The target is Immunity protein 53 from an unclassified *Pelosinus*, and the binder is a nanobody.

Target sequence: MNVIKLLEEWYISNCEGDWEHDWNVKIQSVDMLGWLISINLVDTRVDGKEFPVYKVERSVDDWVHCKVENSIFNGSGGAGNLEEILIVFITWLVKVDKNFRKKK

Starting nanobody, numbered straight along the chain: DVQLVESGGGLVQPGGSLRLSCAYSGSLSRANIMDWYRQAPGKERELVAGIFRLIDTDADSTNYADSVKGRFTISRDSAKNTVYLQMNSLKPEDTAVYYCNAFQVTSSSSYDYWGQGTQVTVSS

Backbone model:
């Protein structure tokens, strides 16, 4: 199961109630050839879990910055870094949300 | 083949120490999450300790079950593709089969592997 499918499954498992509000997950392109990802963690199973700040700068065009503040995951990166931002979020999510991982 | 191999289990007296090893090979050399679980007879498998890193960070983050905090230490030797669980001040309640687990997410797939387990028995 790839990172997109894992994000979908997590989103579905947390979308009890307020389906008419589309602010839980936002993925936006920005004018300076980059990405912004905002994920609302309020009332999810990972709300309040510690997120180790992730900051990697490989070049002016290849960078990722992820943090959690005020129960919001905020990821940003260069134009080629959308997948990395998502993998960073999902890796953390799988680690801290014990109910999300499939049992064997 | 990709494998996880646990070793270092055995019989030990209360108050004693053991160090468990989990050697991993192949594509698991880039595993982001390495956990130790344990299962006592008649109980569900529970997380004991974990170590993880986000993709290109230099630092691992660690976590522990409350019942083992201050007694157990997880560590990683990336040069040897091995994760260790140092278990000190062992109690009879620590008796279980200990399992190594590796998990990795990529853009194309996810990988979730389990070792076969190693028995730890704490008794006089």
């Amino acid at each position: 199961m790839n990172v997109i499918k894992l994000l979908e499954e997590w989103y579905i498992s947390n979308c009890e109630g307020d389906w008419e509000h589309d602010w839980n997950v936002k993925i936006q392109s920005v004018d300076m050839l980059g990405w912004l990802i905002s994920i609302n963690l309020v009332d999810t199973r990972v709300d309040g879990k510690e997120f180790p700040v992730y900051k990697v700068e490989r070049s002016v065009d290849d960078w990722v910055h992820c943090k959690v503040e005020n129960s919001i995951f905020n990821g940003s990166g260069g134009a080629g870094n959308l997948e990395e931002i998502l993998i960073v979020f999902i890796t953390w999510l799988v680690k801290v949300d014990k109910n999300f991982r499939k049992k064997k | 083949d990709v494998q996880l191999v646990e070793s270092g289990g055995g019989l030990v007296q209360p108050g004693g120490s053991l160090r468990l090893s989990c050697a991993y090979s192949g594509s698991l050399s880039r595993a982001n999450i390495m956990d130790w679980y344990r299962q006592a007879p008649g109980k569900e498998r529970e997380l004991v300790a974990g170590i993880f890193r986000l993709i290109d960070t230099d630092a691992d983050s660690t976590n522990y079950a409350d019942s083992v905090k201050g007694r157990f230490t997880i560590s990683r030797d990336s040069a040897k593709n091995t994760v260790y669980l140092q278990m000190n001040s062992l109690k009879p309640e620590d008796t279980a089969v200990y399992y190594c687990n590796a998990f990795q997410v990529t853009s194309s797939s996810s990988y979730d592997y389990w070792g076969q387990g190693t028995q730890v028995t704490v008794s006089s």

Everything below, from the contacts to the verdicts on binding, is computed from predicted structures; nothing here was measured in a lab.

The first candidate makes three changes to the starting nanobody: asparagine 32 to alanine and isoleucine 33 to valine, both in CDR1, and leucine 54 to phenylalanine in CDR2. In the starting design, the binder's Asn32 only grazes the target's Thr91. Ile33 sits against Thr91, Val94 and Lys95 on a target helix, and Leu54 nestles among Phe51, Tyr54, Val88 and Thr91. The candidate ranks far lower than the starting design, which stays the reference. The model no longer settles on a firm placement for the binder, so there are no new contacts to read. Valine is smaller than isoleucine and may fill the space at the helix less well, but three changes arrive together and none can be singled out.

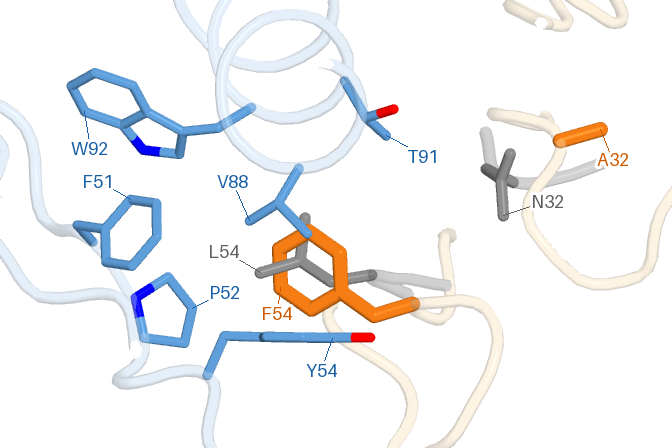
Leucine 54 to phenylalanine and asparagine 32 to alanine, with the old side chains in gray, the new ones in orange and target residues including Phe51, Tyr54, Val88 and Thr91 in blue. These views use one predicted model apiece and draw its polar contacts as dashes; the text counts only contacts that most of the models share.

The second candidate keeps Asn32 and makes only the other two changes: isoleucine 33 to valine and leucine 54 to phenylalanine. The old contacts are the same: Ile33 against the target's helix, Leu54 in the pocket around the target's Tyr54 and Val88. Again the calculation strongly disfavors it, and the reference stands. The binding pose is again uncertain. Restoring Asn32 doesn't rescue the design, so the alanine at 32 can't be the whole problem. The trouble lies with Val33, Phe54 or the two in combination.

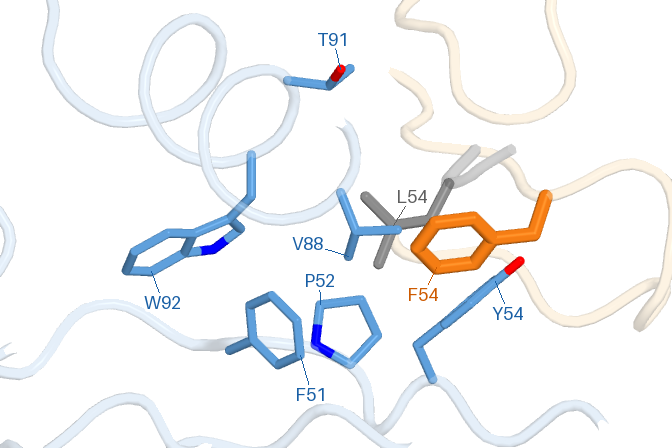
Leucine 54 to phenylalanine, shown with the target's Phe51, Pro52, Tyr54, Val88, Thr91 and Trp92.

The next candidate works entirely in CDR2: leucine 54 to phenylalanine, isoleucine 55 to valine and aspartate 56 to glutamate. In the reference, Ile55 leans on the target's Ile87, while Asp56 forms a salt bridge with the target's Arg58, despite having the like-charged Glu84 nearby. This candidate comes out far ahead in the prediction and becomes the new reference. Phe54 now lies against the target's Pro52, Tyr54 and Val88. Val55 loses its steady contact, but Glu56 keeps the salt bridge to Arg58 and also touches Val56. Elsewhere, the binder's Arg30 gains a salt bridge with the target's Glu84, while Asp35 gives up its bridge to Lys95. A likely reason is that glutamate keeps aspartate's charge on a longer side chain, though the three changes are not separated. Phenylalanine at 54 is evidently workable in this setting.

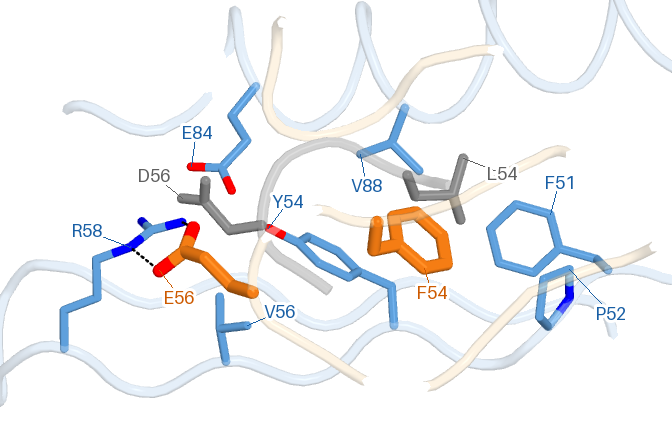
Leucine 54 to phenylalanine and aspartate 56 to glutamate, beside the target's Pro52, Tyr54, Val56, Arg58 and Glu84.

Now phenylalanine 54 becomes tyrosine, glutamate 56 becomes glutamine, and phenylalanine 103 in CDR3 becomes leucine. Before the changes, Phe54 and Glu56 make the contacts just described, and Phe103 rests on the target's Val94. Predicted affinity falls sharply, and the reference is unchanged. No dependable arrangement of the two proteins emerges. Glutamine is close to glutamate in size but carries no charge, so it can't form a salt bridge with the target's Arg58. That may contribute, alongside the changes at 54 and 103.

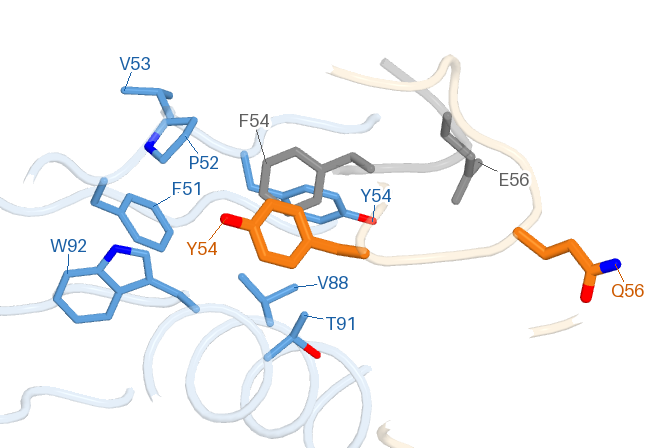
Phenylalanine 54 to tyrosine and glutamate 56 to glutamine, near the target's Pro52, Tyr54, Val88 and Thr91.

Another candidate takes phenylalanine 54 to leucine and glutamate 56 to aspartate, the residues of the starting nanobody, and adds serine 109 to glycine in CDR3. Ser109 makes only glancing contact with the target's Met1 and Asn2. The candidate falls far behind the reference, which is kept. The modelled binder loses its clear position on the target. Leucine lacks the aromatic ring, and aspartate is the shorter acid, so both CDR2 contacts may suffer. Still, the glycine is there too, and the contacts can't divide the blame.

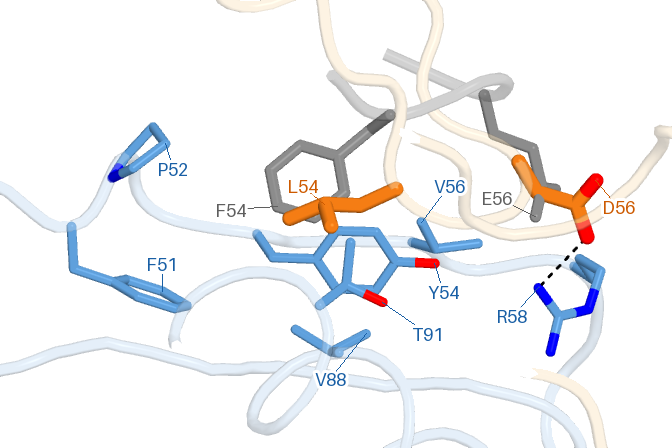
Phenylalanine 54 to leucine and glutamate 56 to aspartate, with the target's Pro52, Tyr54, Val56, Arg58 and Val88.

Attention shifts to CDR1 and CDR3 with arginine 30 to leucine, serine 108 to isoleucine and serine 109 to arginine. Arg30 bridges to the target's Glu84 and lies along Arg58, a neighbor of like charge. The two serines barely meet the target's first residues. The modelled interaction becomes much weaker, so the reference holds. This time a pose can be read. Leu30 has no steady contact, and Ile108 and Arg109 still only brush the target's Met1 and Asn2. Asp35 regains its bridge to the target's Lys95, but Ala31 loses Val88 and Thr91. One plausible factor is that uncharged leucine can't replace arginine's salt bridge to Glu84.

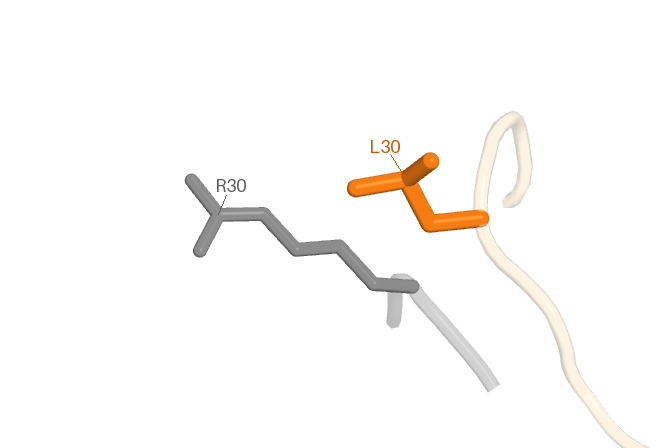
Arginine 30 to leucine, with the old binder laid onto the new pose and no target residue close enough to be drawn.

The following candidate changes alanine 31 to glutamine and aspartate 35 to valine in CDR1, and phenylalanine 54 to glycine in CDR2. Ala31 is a small residue tucked against the target's Val88 and Thr91, and Asp35 holds a salt bridge with the target's Arg101. Phe54 still covers Pro52, Tyr54 and Val88. The calculation disfavors this set heavily, and the reference remains. The complex has no well-defined pose. Valine has no charge to offer Arg101 and glycine has no side chain to cover the pocket, so both losses probably matter, though their shares are unknown.

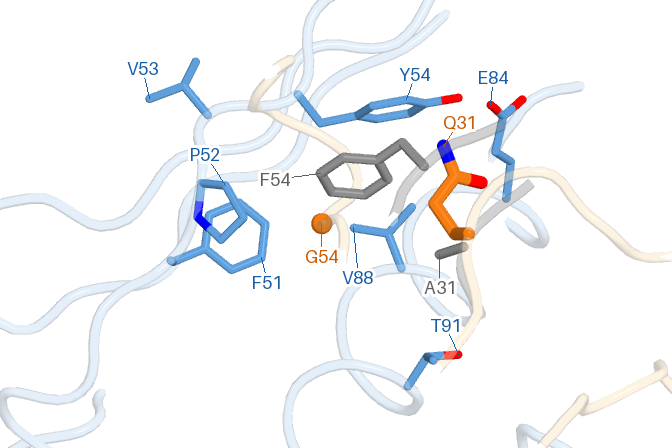
Alanine 31 to glutamine and phenylalanine 54 to glycine, with the variant laid onto the earlier design's pose near the target's Pro52, Tyr54, Val88 and Thr91.

Next come asparagine 32 to alanine, valine 105 to proline and serine 108 to arginine. Asn32 and Ser108 have only marginal contact with the target's Thr91 and Asn2. The CDR3 residue Val105 is far more engaged, packed among the target's Asn2, Val3, Leu6 and Ile90. The candidate ranks far below the reference, which doesn't change. The prediction can't place the binder reliably. Val105 had the most contact to lose, which makes the proline a suspect, but this candidate alone can't settle it.

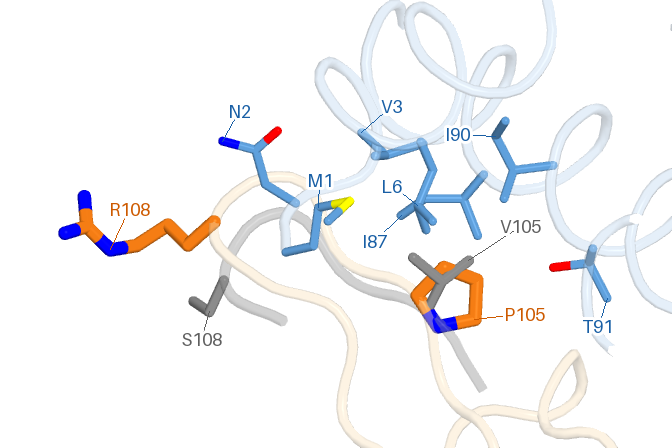
Valine 105 to proline and serine 108 to arginine, close to the target's Asn2, Val3, Leu6 and Ile90.

A different trio follows: asparagine 32 to serine, glutamate 56 to aspartate and serine 108 to proline. Glu56 is the main contact at stake, with its salt bridge to the target's Arg58 and its touch on Val56; the other two sit at the margins. Predicted affinity drops steeply, leaving the reference in place. Once more, no trustworthy pose results. Aspartate keeps the negative charge, so lost charge can't be the explanation at 56. Its shorter reach might be, but the contacts leave the cause open.

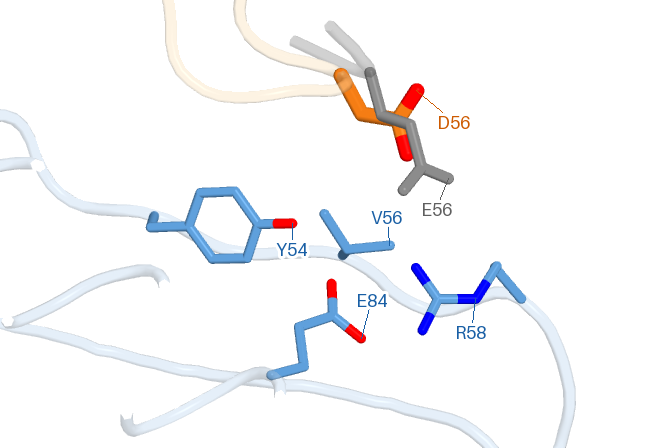
Glutamate 56 to aspartate, with the target's Tyr54, Val56, Arg58 and Glu84.

One candidate puts tyrosine in place of serine 29 in CDR1, together with asparagine 32 to alanine and serine 108 to arginine. Ser29 has no steady contact in the reference, and the other two old residues touch the target only lightly. The candidate ranks higher and becomes the reference. Tyr29 now packs on the target's Ile87, as does its neighbor Arg30, and Asp35 regains its salt bridge with Lys95. Ala32 and Arg108 still only skim the surface. The large aromatic ring probably helps by covering a greasy residue that serine couldn't reach. Ala32 and Arg108 also appeared in the failed candidate with Pro105, which strengthens the suspicion against that proline.

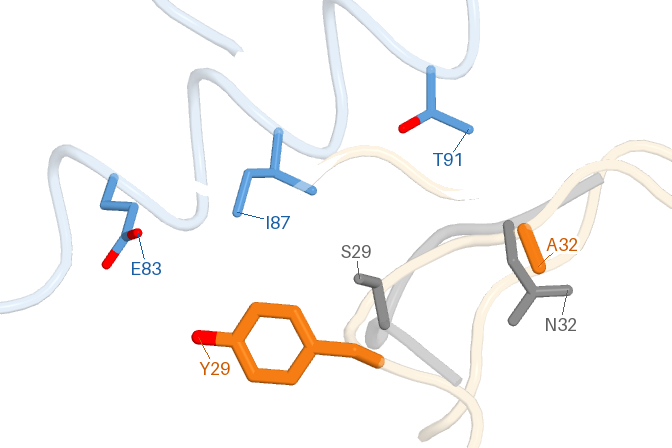
Serine 29 to tyrosine and asparagine 32 to alanine, beside the target's Glu83, Ile87 and Thr91.

The next set is isoleucine 51 to serine, phenylalanine 54 to leucine and serine 110 to phenylalanine. Ile51 lightly touches the target's Lys95, and Phe54 keeps its CDR2 pocket. Ser110, in CDR3, pairs backbone to backbone with the target's Met1, and its side chain also hydrogen-bonds to the backbone of Met1. The candidate comes out far behind, and the reference carries on. The pose dissolves into uncertainty. Phenylalanine's side chain can't form serine's hydrogen bond, a plausible cost on top of whatever the other two changes do.

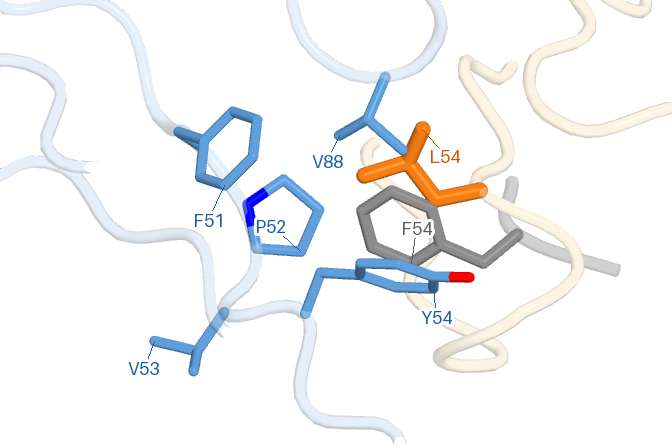
Phenylalanine 54 to leucine, with the variant laid onto the earlier design's pose near the target's Phe51, Pro52, Tyr54 and Val88.

Here isoleucine 33 becomes threonine, serine 109 becomes proline and aspartate 112 becomes threonine. Ile33 packs on the target's Thr91, Val94 and Lys95, Ser109 grazes the first two residues, and Asp112 forms a salt bridge with the target's Lys104. The modelled interaction weakens drastically, and the reference is retained. The binder's placement becomes unclear. Threonine is more polar than isoleucine and uncharged unlike aspartate, so it suits neither old role well, though Pro109 may also play a part.

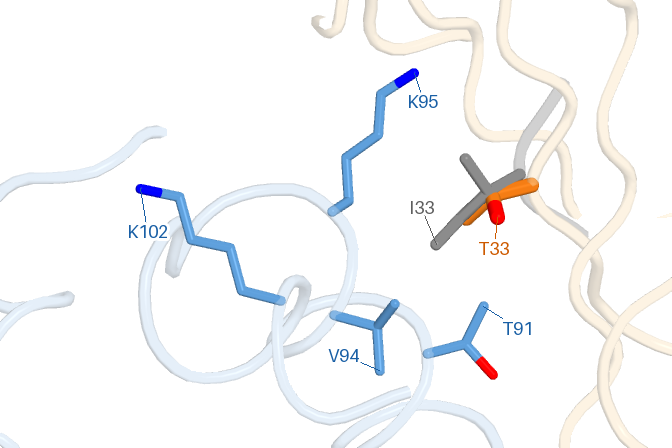
Isoleucine 33 to threonine, shown with the target's Thr91, Val94, Lys95 and Lys102.

A pair of changes comes next: isoleucine 33 to valine and glutamine 104 to serine. Ile33 has the same helix contacts, while Gln104, in CDR3, has no steady contact with the target. The prediction puts this candidate far below the reference, which stays. No stable pose is found. Since Gln104 touches nothing steadily, the smaller valine is the likelier problem, but the serine could still affect the loop.

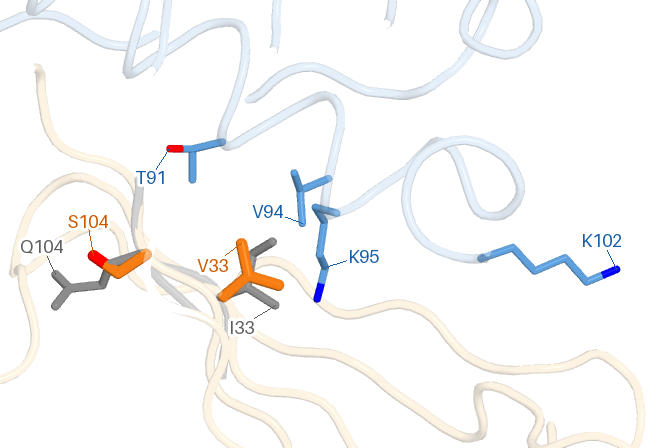
Isoleucine 33 to valine and glutamine 104 to serine, near the target's Thr91, Val94, Lys95 and Lys102.

Arginine 30 to asparagine is now combined with serine 109 to leucine. Arg30 forms a salt bridge with the target's Glu84 and packs on Glu84 and Ile87, while Ser109 is again a marginal contact. The candidate is strongly disfavored by the calculation, and the reference is kept. The model loses its grip on how the partners fit. Asparagine is shorter and neutral, so the lost charge pairing with Glu84 is a reasonable explanation, with Leu109 not ruled out.

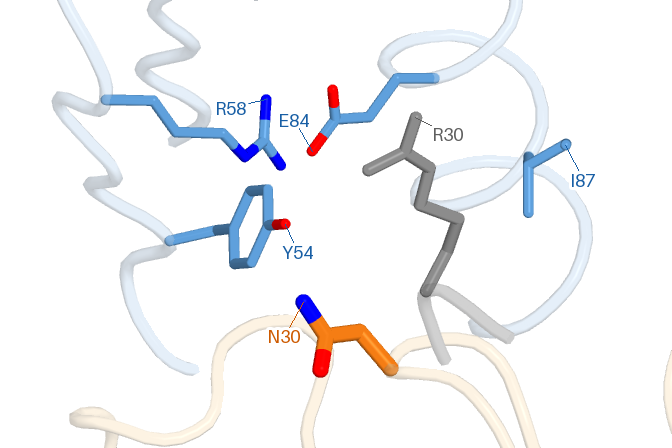
Arginine 30 to asparagine, with the variant laid onto the earlier design's pose near the target's Tyr54, Arg58, Glu84 and Ile87.

Two residues without steady target contact change next: arginine 53 to methionine in CDR2 and asparagine 101 to tyrosine in CDR3. Predicted affinity rises, and this candidate becomes the reference. Met53 still has no steady contact, and Tyr101 merely skims the target's Arg101. Meanwhile Val105, unchanged, adds the target's Thr91 to its contacts. These modest shifts don't really explain the gain.

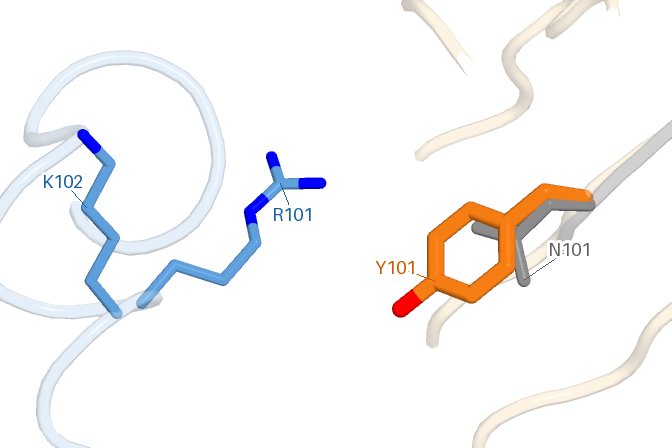
Asparagine 101 to tyrosine, with the target's Arg101 and Lys102.

Another candidate brings in three bulky aromatics: threonine 57 to tryptophan, valine 105 to tyrosine and threonine 106 to phenylalanine. Thr57 packs on the target's Tyr54, Val105 is buried among Asn2, Val3, Leu6, Ile90 and Thr91, and Thr106 pairs backbone to backbone with Val3. The candidate ranks far lower, so the reference stands. The pose is lost. Side chains this much larger may crowd close-fitting positions, but the three can't be told apart.

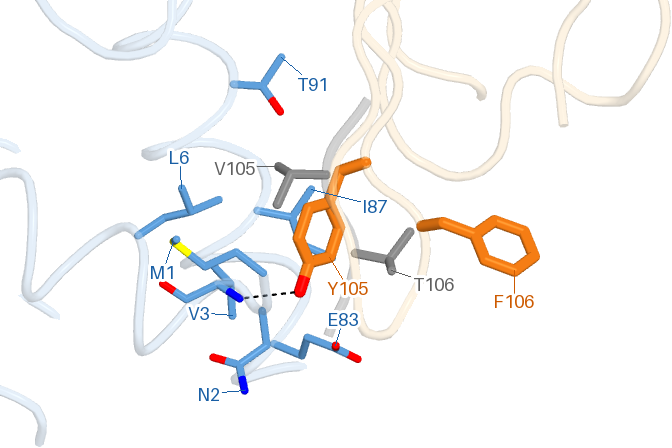
Valine 105 to tyrosine and threonine 106 to phenylalanine, close to the target's Met1, Val3, Leu6, Glu83 and Thr91.

The overall best is therefore the candidate with Met53 and Tyr101, which also carries Tyr29, Ala32, Phe54, Val55, Glu56 and Arg108. It is predicted to be far better than the starting nanobody.

Final design: DVQLVESGGGLVQPGGSLRLSCAYSGSLYRAAIMDWYRQAPGKERELVAGIFMFVETDADSTNYADSVKGRFTISRDSAKNTVYLQMNSLKPEDTAVYYCYAFQVTSRSSYDYWGQGTQVTVSS

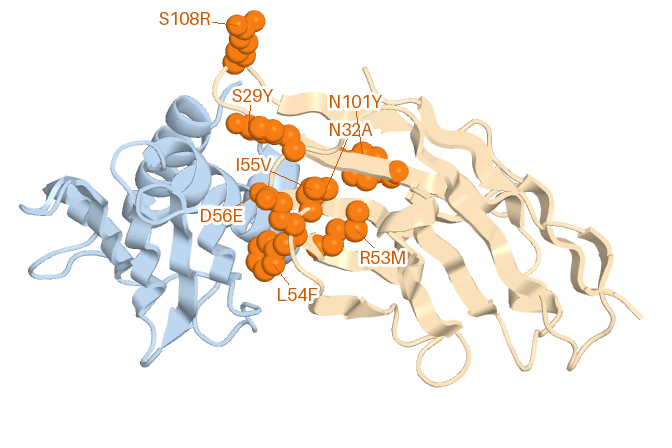
The whole final complex, with the target in pale blue, the binder in pale orange and the side chains that differ from the start as orange spheres.

What does this target want from a binder? The predictions favor greasy side chains against its helices. Isoleucine at 33 is the safest choice, since every candidate with valine or threonine there fails, though always alongside other changes. Valine at 105 fits among Val3, Leu6 and Ile90, and proline or tyrosine is best avoided. At 54, phenylalanine belongs to the best design; tyrosine, leucine and glycine all fail as replacements for it, but never alone, and phenylalanine itself failed beside Val33.

Charge matters around this core. The predictions favor a positive residue at 30 to meet Glu84, and negative ones at 56 for Arg58 and at 35 for Lys95 and Arg101. Glutamate looks preferable to aspartate at 56, although no candidate isolates that change. A tyrosine at 29 is a promising way to cover Ile87, and Ser110 is worth keeping for its hydrogen bonds to Met1. The edges are more forgiving: alanine at 32 and arginine at 108 are both compatible with the best design. The main things to avoid are removing a paired charge, or reshaping a snug greasy contact.